# Antibody variants against a Flavobacteriaceae RelE/ParE family toxin

The target was a type II toxin-antitoxin system RelE/ParE family toxin from Flavobacteriaceae.

Target sequence: MSNYRISIEEDAKFDIAEGYDWYSKISEKVSDSFLVQIKKTIEYLEQDPFLFQLIYKNYRQVPVKKFPFVIIYKVETQSVKIYRVFPTKMDPSSKFKILRN

Starting antibody Fv, numbered sequentially along each chain: VH: EVQLLESGGGLVQPGGSLRLSCAASGFTVSTYVMSWVRQAPGKGLEWVSSILPGGGSTYYADSVKGRFTISRDNSKNTLYLQMNSLRAEDTAVYYCARDVYYRPRDYNGDVVWGQGTTVTVSS VL: QAVLTQPASLSASPGASASLTCTLRSGINVGYNYIYWYQQKPGSPPQYLLRYAFAGVKQQGSGVPSRFSGSKDASANAGILLISGLQSEDEADYYCMINHDSAQVFGGGTKLTVL

Predicted complex (target, then binder):
């Protein structure tokens, strides 16, 4: 099975860093677990990025296990672009506003 | 303008108690992580305690656990540090600090420090 | 082993660049940590300079000149504060900090002398 190439956009890197910094204020175990679950979710996308439904303009989202976050991405030719790592409790209109940029 | 003003420092004997206050203006203390950081004479910065926004979970350096208590009074927009069982090694300038903005992450305000209040623990 | 290690002092000439390192102990990867940088002049409280996590993922303090910038050296497990175009007013103590396991962990500080 061909793996998709992963590209993590700057906004997604920012989102991960903010989440990690926040959880580091609570405990190292939680902040490390956050990164582990992000990496595991990305591994699923490398193998089968079509498992999750479209949400808006070819964006897809996938929940991050154990954490109230979703990864927002698009599938391109043999690659997956990760755009955001976004809290699940955000108001829907705010989420779509950010994606339109 | 964001400002932090510490008060309550002074001279105290070993074993004594002191309560520091940090009056905040220009922002709401309960929406930020707030911290106390101290600096002994001629030494570096040492984190003492933090209180998180929302539920207000508190954290302490090992050197002060069981002796110091961080708290806030949202009606007065003020952070406190209750210091009990004071020791000579607690002698320092104590700074109040506001962390970067908790939410939203797209707006990251500065870390802001107060001017400090001096605590001297001496016989 | 200290969590963050900074050299005690560093000297550089006006107009030159200074590279201040903040090394994390083994077991803590410099990876995703924001590294916070503070400047402190004698008799004054610390001042926030910036925090840095990745290329393109950083936050400069308000009014902090762009000649202050952050980076990381993953092979050395270190954060770096770069000060270019050194001016005499840059002579100060510089502290790094990370959030780690509920604590704010400071380095020991570097005294920068501009000669």
């Amino acid at each position: 099975m061909s793996n998709y190439r992963i590209s993590i956009e700057e906004d997604a890197k920012f989102d991960i860093a903010e989440g990690y910094d926040w959880y580091s204020k609570i405990s190292e175990k939680v902040s490390d677990s956050f990164l582990v679950q992000i990496k595991k979710t990305i591994e699923y996308l490398e193998q089968d990025p079509f498992l999750f439904q479209l949400i808006y303009k070819n964006y897809r989202q996938v929940p991050v296990k154990k954490f109230p976050f979703v990864i927002i991405y698009k599938v391109e030719t043999q690659s997956v672009k990760i755009y955001r790592v976004f809290p699940t409790k955000m108001d829907p209109s705010s989420k779509f506003k950010i994606l339109r940029n | 303008e964001v400002q932090l003003l510490e008060s309550g420092g002074g001279l105290v004997q070993p074993g004594g108690s002191l309560r520091l206050s940090c009056a905040a203006s220009g922002f709401t203390v309960s929406t930020y992580v707030m911290s106390w950081v101290r600096q002994a004479p001629g030494k570096g910065l040492e984190w003492v305690s933090s209180i998180l926004p929302g539920g207000g979970s508190t954290y302490y350096a090992d050197s002060v656990k069981g002796r110091f208590t961080i708290s806030r009074d949202n009606s007065k927009n003020t952070l406190y540090l209750q210091m009990n069982s004071l020791r000579a090694e607690d002698t320092a300038v104590y700074y109040c600090a506001r962390d970067v903005y908790y939410r939203p992450r797209d707006y990251n305000g500065d870390v802001v420090w107060g001017q400090g209040t001096t605590v001297t623990v001496s016989s | 082993q200290a969590v963050l290690t900074q050299p005690a002092s560093l000297s550089a000439s006006p107009g030159a660049s200074a590279s201040l390192t903040c090394t994390l102990r083994s077991g803590i990867n410099v990876g995703y940590n924001y590294i916070y940088w503070y400047q402190q002049k004698p008799g004054s409280p610390p001042q926030y300079l910036l925090r840095y996590a990745f290329a393109g993922v950083k936050q400069q303090g308000s009014g902090v000149p762009s000649r202050f910038s952050g980076s990381k050296d993953a092979s050395a497990n270190a954060g770096i504060l770069l000060i270019s175009g050194l001016q005499s007013e840059d002579e100060a103590d510089y502290y790094c900090m990370i959030n780690h396991d509920s604590a704010q962990v400071f380095g020991g500080g570097t005294k920068l002398t501009v000669l």

All structures and binding effects described here were computed, and none was measured.

## Step 1: Heavy-chain V33E

Heavy-chain V33E was predicted to impair binding severely compared with the starting design, the first baseline. The valine, in CDR-H1, had rested against the target's W22 and K25, whereas the glutamate variant could not be placed reliably on the target. Glutamate might seem a natural partner for lysine, but burying a charge beside the tryptophan ring probably cost more than any such pairing could repay.

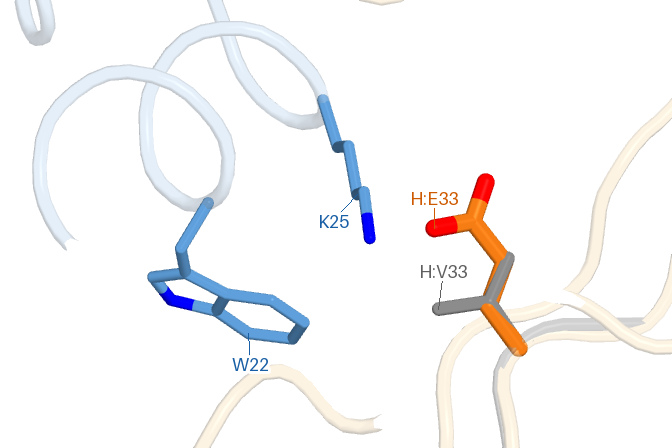
Heavy-chain V33E is laid onto the baseline pose, with the old side chain in gray, the new one in orange and target W22 and K25 in blue. Throughout, dashed lines are the polar contacts of just the one model drawn; the text counts only contacts that most of the models share.

## Step 2: Light-chain A53W

With light-chain A53W, the antibody's modelled hold on the target loosened sharply. The small CDR-L2 alanine had only grazed A17 on the target's helix, and with tryptophan no dependable pose emerged. A faint contact does not always mean spare room, and the bulky indole probably did not fit between loop and helix.

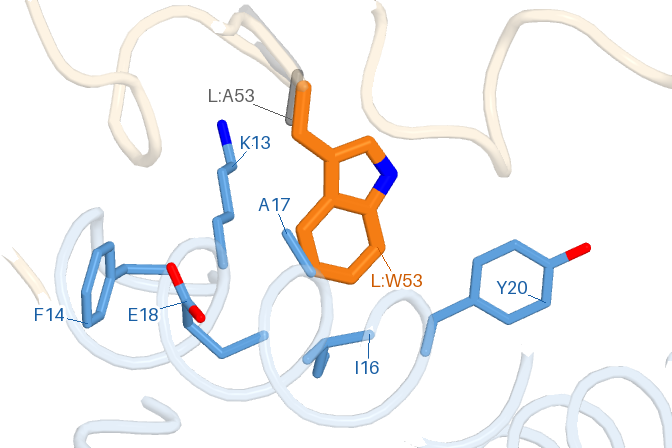
Light-chain A53W is overlaid on the baseline pose near target F14, A17 and E18.

## Step 3: Light-chain S102E

The light-chain S102E variant was predicted to bind far worse than the baseline. This CDR-L3 serine had formed a backbone-to-backbone hydrogen bond with target S24 and lain against target I26. The variant's binding mode was uncertain, but a longer, charged side chain may have been hard to accommodate beside the nonpolar isoleucine, where the backbones came so close.

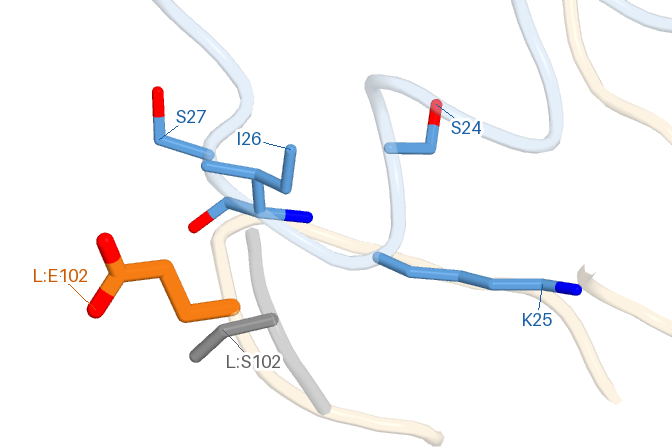
Light-chain S102E is set on the baseline pose beside target S24, K25, I26 and S27.

## Step 4: Heavy-chain P53K

Carrying heavy-chain P53K, the antibody fell far below the baseline in computed binding. The CDR-H2 proline had sat against target W22, and the lysine variant gave no trustworthy pose. Proline offers an aromatic ring a compact, nonpolar surface and also restrains its own loop. A flexible, charged lysine could have undone either benefit.

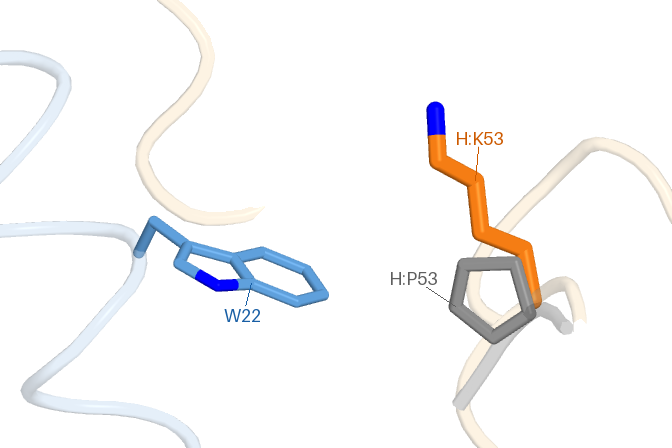
Heavy-chain P53K is superimposed on the baseline pose next to target W22.

## Step 5: Heavy-chain V100T

With heavy-chain V100T in place, the antibody was expected to bind worse. The CDR-H3 valine had made no consistent contact with the target, and threonine only brushed target D21 and K25. Elsewhere, light-chain R51 lost its salt bridge to D21. Threonine is about the size of valine but more polar, so it may have disturbed the antibody's local packing without gaining a useful partner. The starting design remained the baseline.

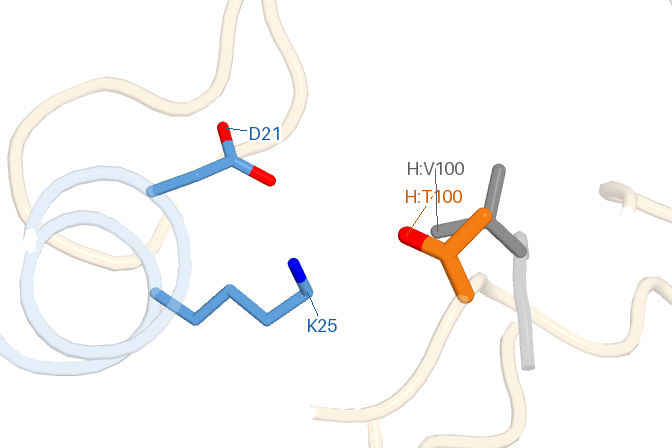
Heavy-chain V100T is shown with target D21 and K25.

## Step 6: Light-chain H100Y

Against the target, the light-chain H100Y form performed better than the baseline in the predictions. The CDR-L3 histidine had leaned on target E28, and tyrosine kept that contact while adding a hydrogen bond to the same residue. A tyrosine hydroxyl is a good donor for a carboxylate. The bond did not persist in later models, however, so the larger ring may have mattered as well. H100Y was carried forward.

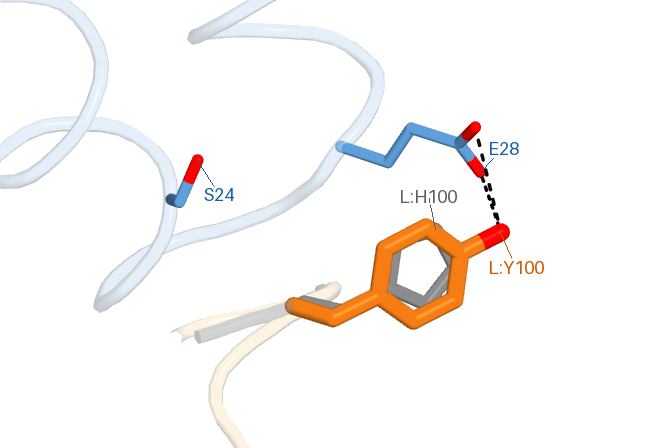
Light-chain H100Y is shown with target S24 and E28.

## Step 7: Light-chain Y34I and F54I

Together, light-chain Y34I and F54I improved predicted binding. In CDR-L1, Y34 had touched target A17, E18 and D21, with a hydrogen bond to E18. Isoleucine kept only the contacts with A17 and D21. In CDR-L2, F54 had lain against target K13 and A17, whereas I54 met K13 and F14. Neighbouring light-chain A53 also settled against F14.

Smaller nonpolar side chains may have let these loops fit the helix more closely, outweighing the lost hydrogen bond. Neither substitution was tested alone, so the gain belonged to the pair, and both entered the baseline.

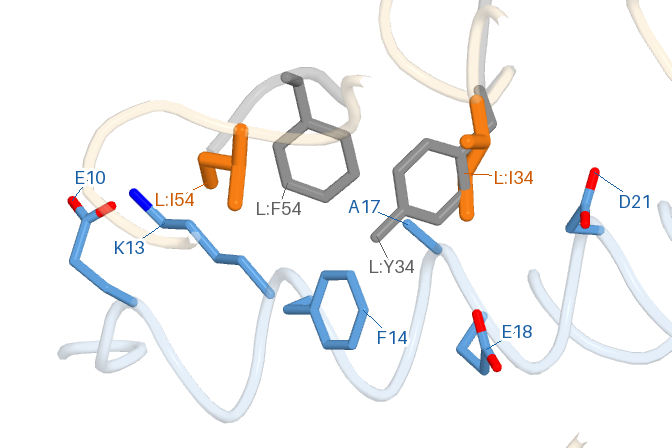
Light-chain Y34I and F54I are shown with target E10, K13, F14, A17, E18 and D21.

## Step 8: Heavy-chain L52Q and Y59E

With heavy-chain L52Q and Y59E, the computed grip on the target became much weaker. In CDR-H2, L52 had skimmed target K25 and I26, while Y59 had pressed against I26. The variant could not be positioned with any certainty. Making both side chains more polar probably deprived I26 of a suitable surface, although the effects could not be separated. Neither substitution was kept.

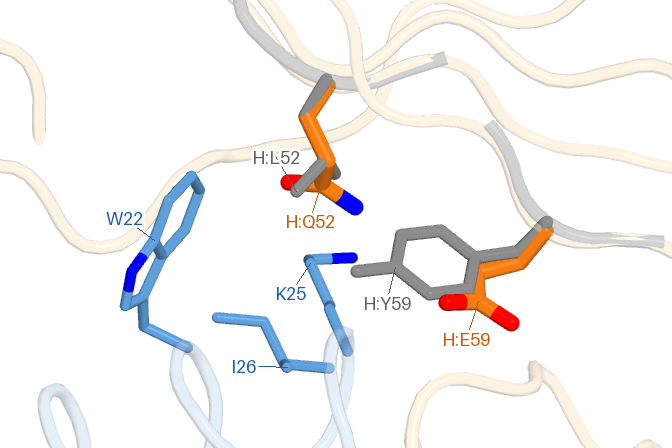
Heavy-chain L52Q and Y59E are laid onto the baseline pose near target W22, K25 and I26.

## Step 9: Light-chain S102G

The light-chain S102G variant was predicted to bind about as well as the baseline. Glycine preserved the serine's main-chain hydrogen bond to target S24, which needs no side chain. Alongside step 3, this suggested that the trouble with glutamate had been its bulk or charge, since the serine hydroxyl appeared dispensable. The baseline kept serine.

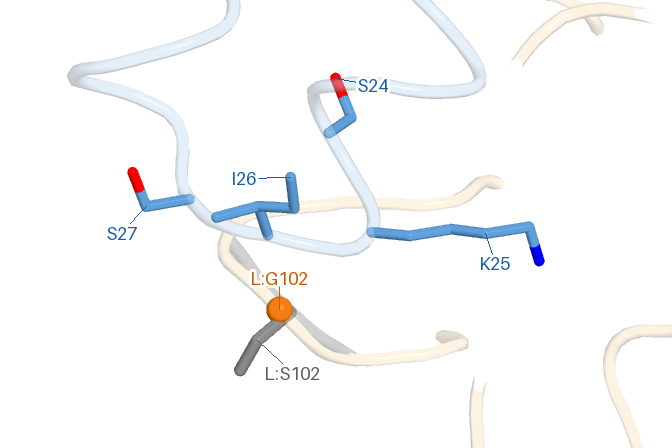
Light-chain S102G is shown with target S24, K25, I26 and S27.

## Step 10: Heavy-chain Y102R

Carrying heavy-chain Y102R, the antibody was greatly impaired in modelled binding. The CDR-H3 tyrosine had hydrogen-bonded to target D21 and nestled against D21, W22 and K25. Arginine made no lasting contact, and the antibody shifted to a different pose. Although arginine can pair with aspartate, it probably could not replace the ring's packing, and its charge may have been unwelcome near K25. Tyrosine stayed.

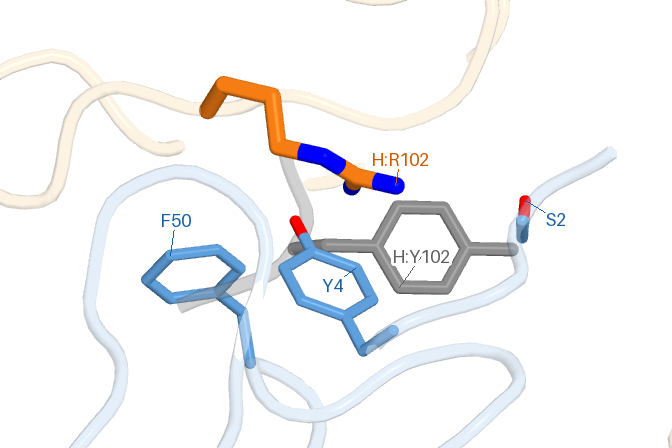
Heavy-chain Y102R is shown with the baseline antibody laid onto the variant's pose, near target S2, Y4 and F50.

## Step 11: Light-chain D101N

With light-chain D101N in place, expected binding was about the same. Like aspartate, asparagine at this CDR-L3 position made a backbone-to-backbone hydrogen bond with target S24, bonded to the backbone of target E28 and rested against that residue. Heavy-chain Y107 also gained a contact with target F14, without evident benefit. The negative charge seemed unnecessary when a similarly shaped polar group took its place. The baseline retained aspartate.

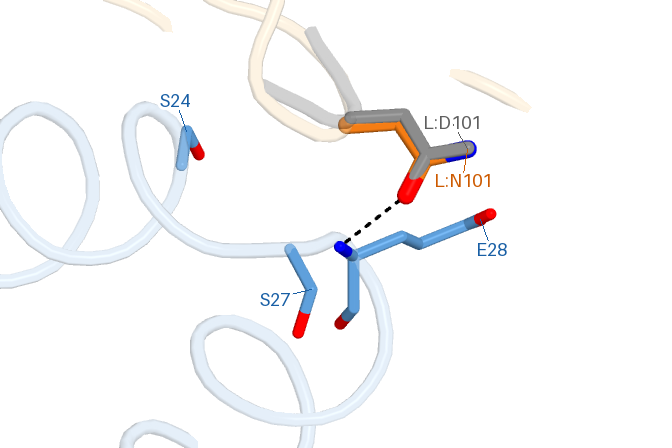
Light-chain D101N is shown with target S24, S27 and E28.

## Step 12: Heavy-chain V33A

The heavy-chain V33A form performed on a par with the baseline in predicted binding. Alanine still reached target K25 but gave up the valine's contact with W22. In the light chain, I34 picked up a contact with target E18, and N99 lost a hydrogen bond to K25. Since a smaller side chain was tolerated, the loss in step 1 probably came from introducing glutamate more than from removing valine. V33A was not adopted.

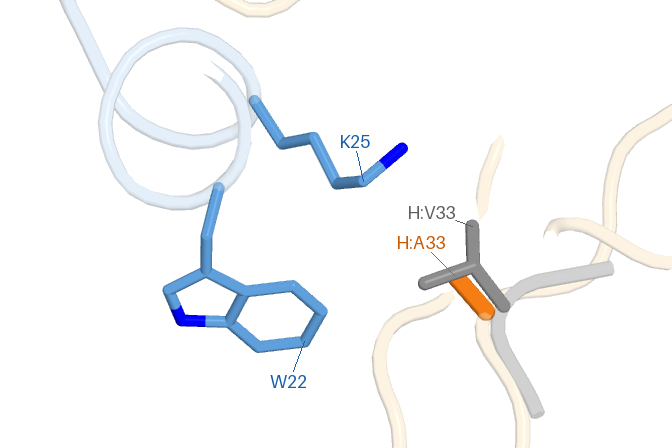
Heavy-chain V33A is shown with target W22 and K25.

## Step 13: Light-chain Y100L

Light-chain Y100L was computed to weaken binding drastically. The baseline tyrosine had lain against target E28, and the leucine variant yielded no convincing pose. Histidine and tyrosine both offer a flat ring with a polar group, and branched, nonpolar bulk was apparently no replacement. The substitution was dropped.

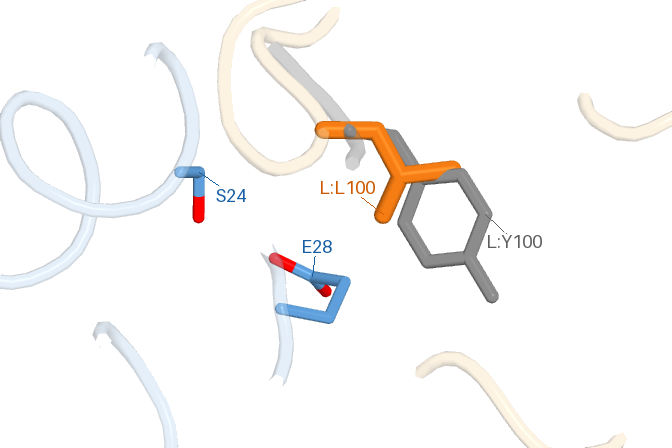
Light-chain Y100L is overlaid on the baseline pose beside target S24 and E28.

## Step 14: Light-chain Y100G

With light-chain Y100G, the predicted hold on the target slackened greatly. Glycine removed the side chain that had met target E28, and the arrangement of the complex became uncertain. Extra flexibility in CDR-L3 may have contributed, but the similar result with leucine pointed to the missing ring as a shared cause. Tyrosine remained in the baseline.

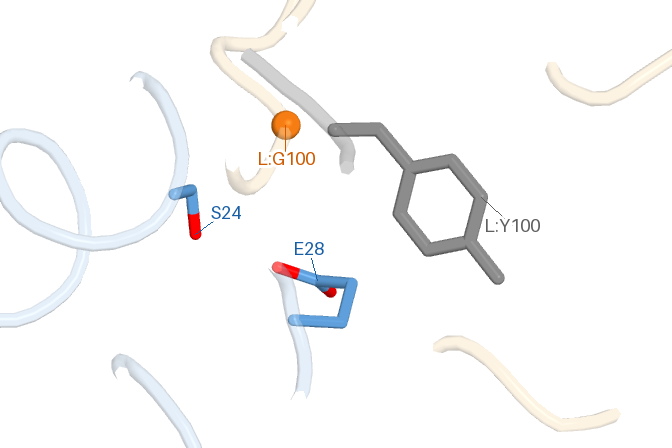
Light-chain Y100G is set on the baseline pose beside target S24 and E28.

## Step 15: Light-chain N33R

The light-chain N33R variant was predicted to bind better than the baseline. The CDR-L1 asparagine had scarcely reached target Y20. Arginine lay against Y20, hydrogen-bonded to it and formed a salt bridge with target E28. Next door, light-chain Y32 traded its contact with target L35 for contacts with K13, I16 and A17. Arginine's length and positive charge probably suited a site where an aromatic ring and a carboxylate were both within reach. N33R was carried forward.

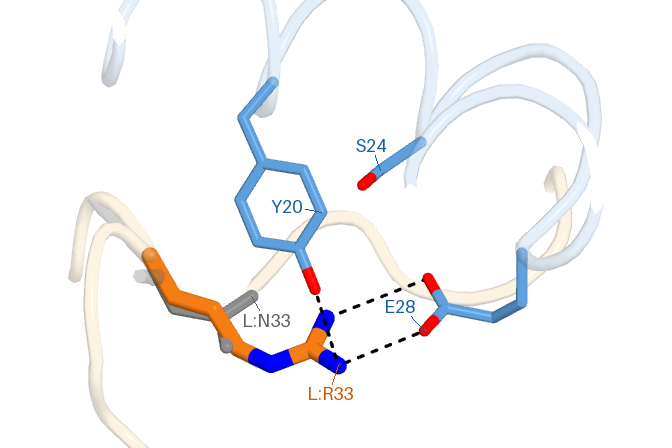
Light-chain N33R is shown with target Y20, S24 and E28.

## Step 16: Light-chain D101L

Carrying light-chain D101L, the antibody had weaker computed binding than the baseline. Leucine still touched target E28 but lost the aspartate's hydrogen bonds to it, along with the backbone bond to target S24. Adjacent light-chain S102 exchanged its packing against target I26 for a hydrogen bond to that residue's backbone. Given that asparagine had been tolerated, a short polar side chain probably helped hold this loop in register. Aspartate stayed.

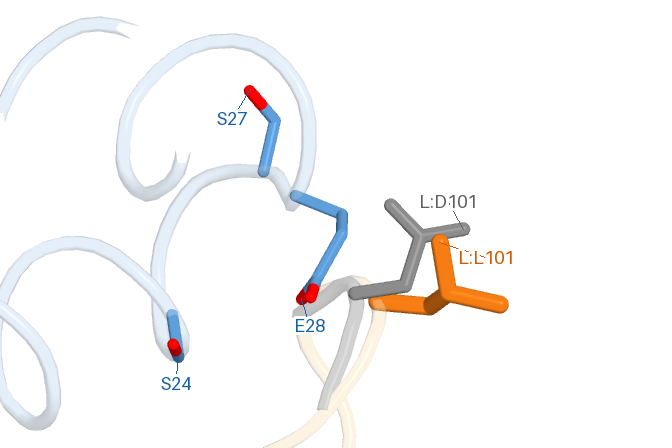
Light-chain D101L is shown with target S24, S27 and E28.

## Step 17: Light-chain N99R

With light-chain N99R in place, the antibody was expected to bind far worse. The CDR-L3 asparagine had hydrogen-bonded to target D21 and fitted against D21, S24 and K25. No reliable pose was found with arginine, which was probably too long for this snug site and may also have been repelled by K25. The substitution was not kept.

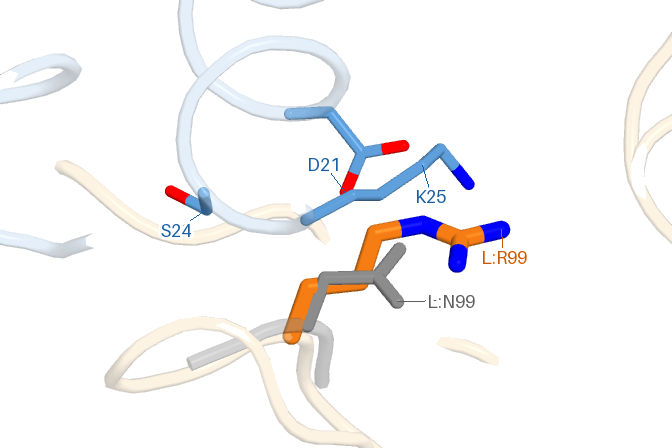
Light-chain N99R is superimposed on the baseline pose near target D21, S24 and K25.

## The final design and what this target wants

The best design was the baseline from step 15, carrying light-chain N33R, Y34I, F54I and H100Y. It was predicted to bind far better than the start, and its interface was modelled with confidence.

Final design: VH: EVQLLESGGGLVQPGGSLRLSCAASGFTVSTYVMSWVRQAPGKGLEWVSSILPGGGSTYYADSVKGRFTISRDNSKNTLYLQMNSLRAEDTAVYYCARDVYYRPRDYNGDVVWGQGTTVTVSS VL: QAVLTQPASLSASPGASASLTCTLRSGINVGYRIIYWYQQKPGSPPQYLLRYAIAGVKQQGSGVPSRFSGSKDASANAGILLISGLQSEDEADYYCMINYDSAQVFGGGTKLTVL

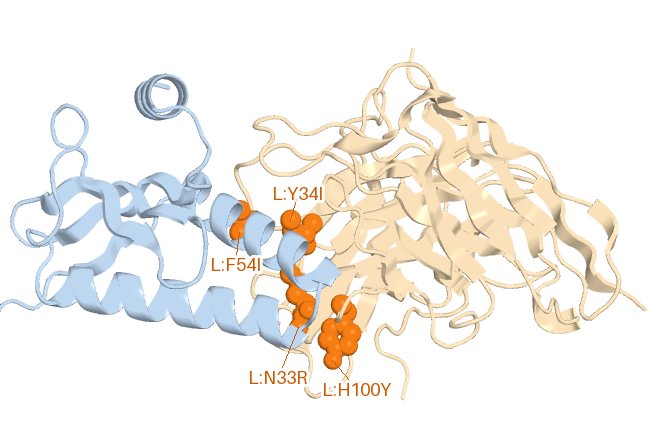
The whole final complex is shown with the target in pale blue, the antibody in pale orange and the side chains that differ from the start as orange spheres.

The predictions favored a light chain fitted closely along the target's helical face from E10 to E28. Around target K13, F14 and A17, they preferred compact nonpolar side chains: alanine at light-chain 53, and isoleucines, tested as a pair, at 34 and 54. The target's acidic residues suited polar partners, with light-chain R51 pairing with E18, and light-chain Y36 and N99 hydrogen-bonding to D21. Toward target Y20, S24 and E28, the favored light chain had arginine at 33, an aromatic ring at 100 (tyrosine over histidine), aspartate or asparagine at 101, and serine or glycine at 102.

On the heavy chain, the predictions favored valine or alanine at 33 and proline at 53, near target W22 and K25. Heavy-chain Y59 covered target I26, and heavy-chain D99, which was never varied, formed a salt bridge with K25. Heavy-chain V100 and Y102 were also preferred to their replacements, although neither was among the final model's main contacts.

The substitutions to avoid, by these predictions, were those that put new charges beside target W22 or I26, added bulk at light-chain 53, 99 or 102, removed the ring at light-chain 100, or made light-chain 101 nonpolar. An opposite charge nearby was not enough to justify a charged side chain, which apparently also needed room to reach its partner.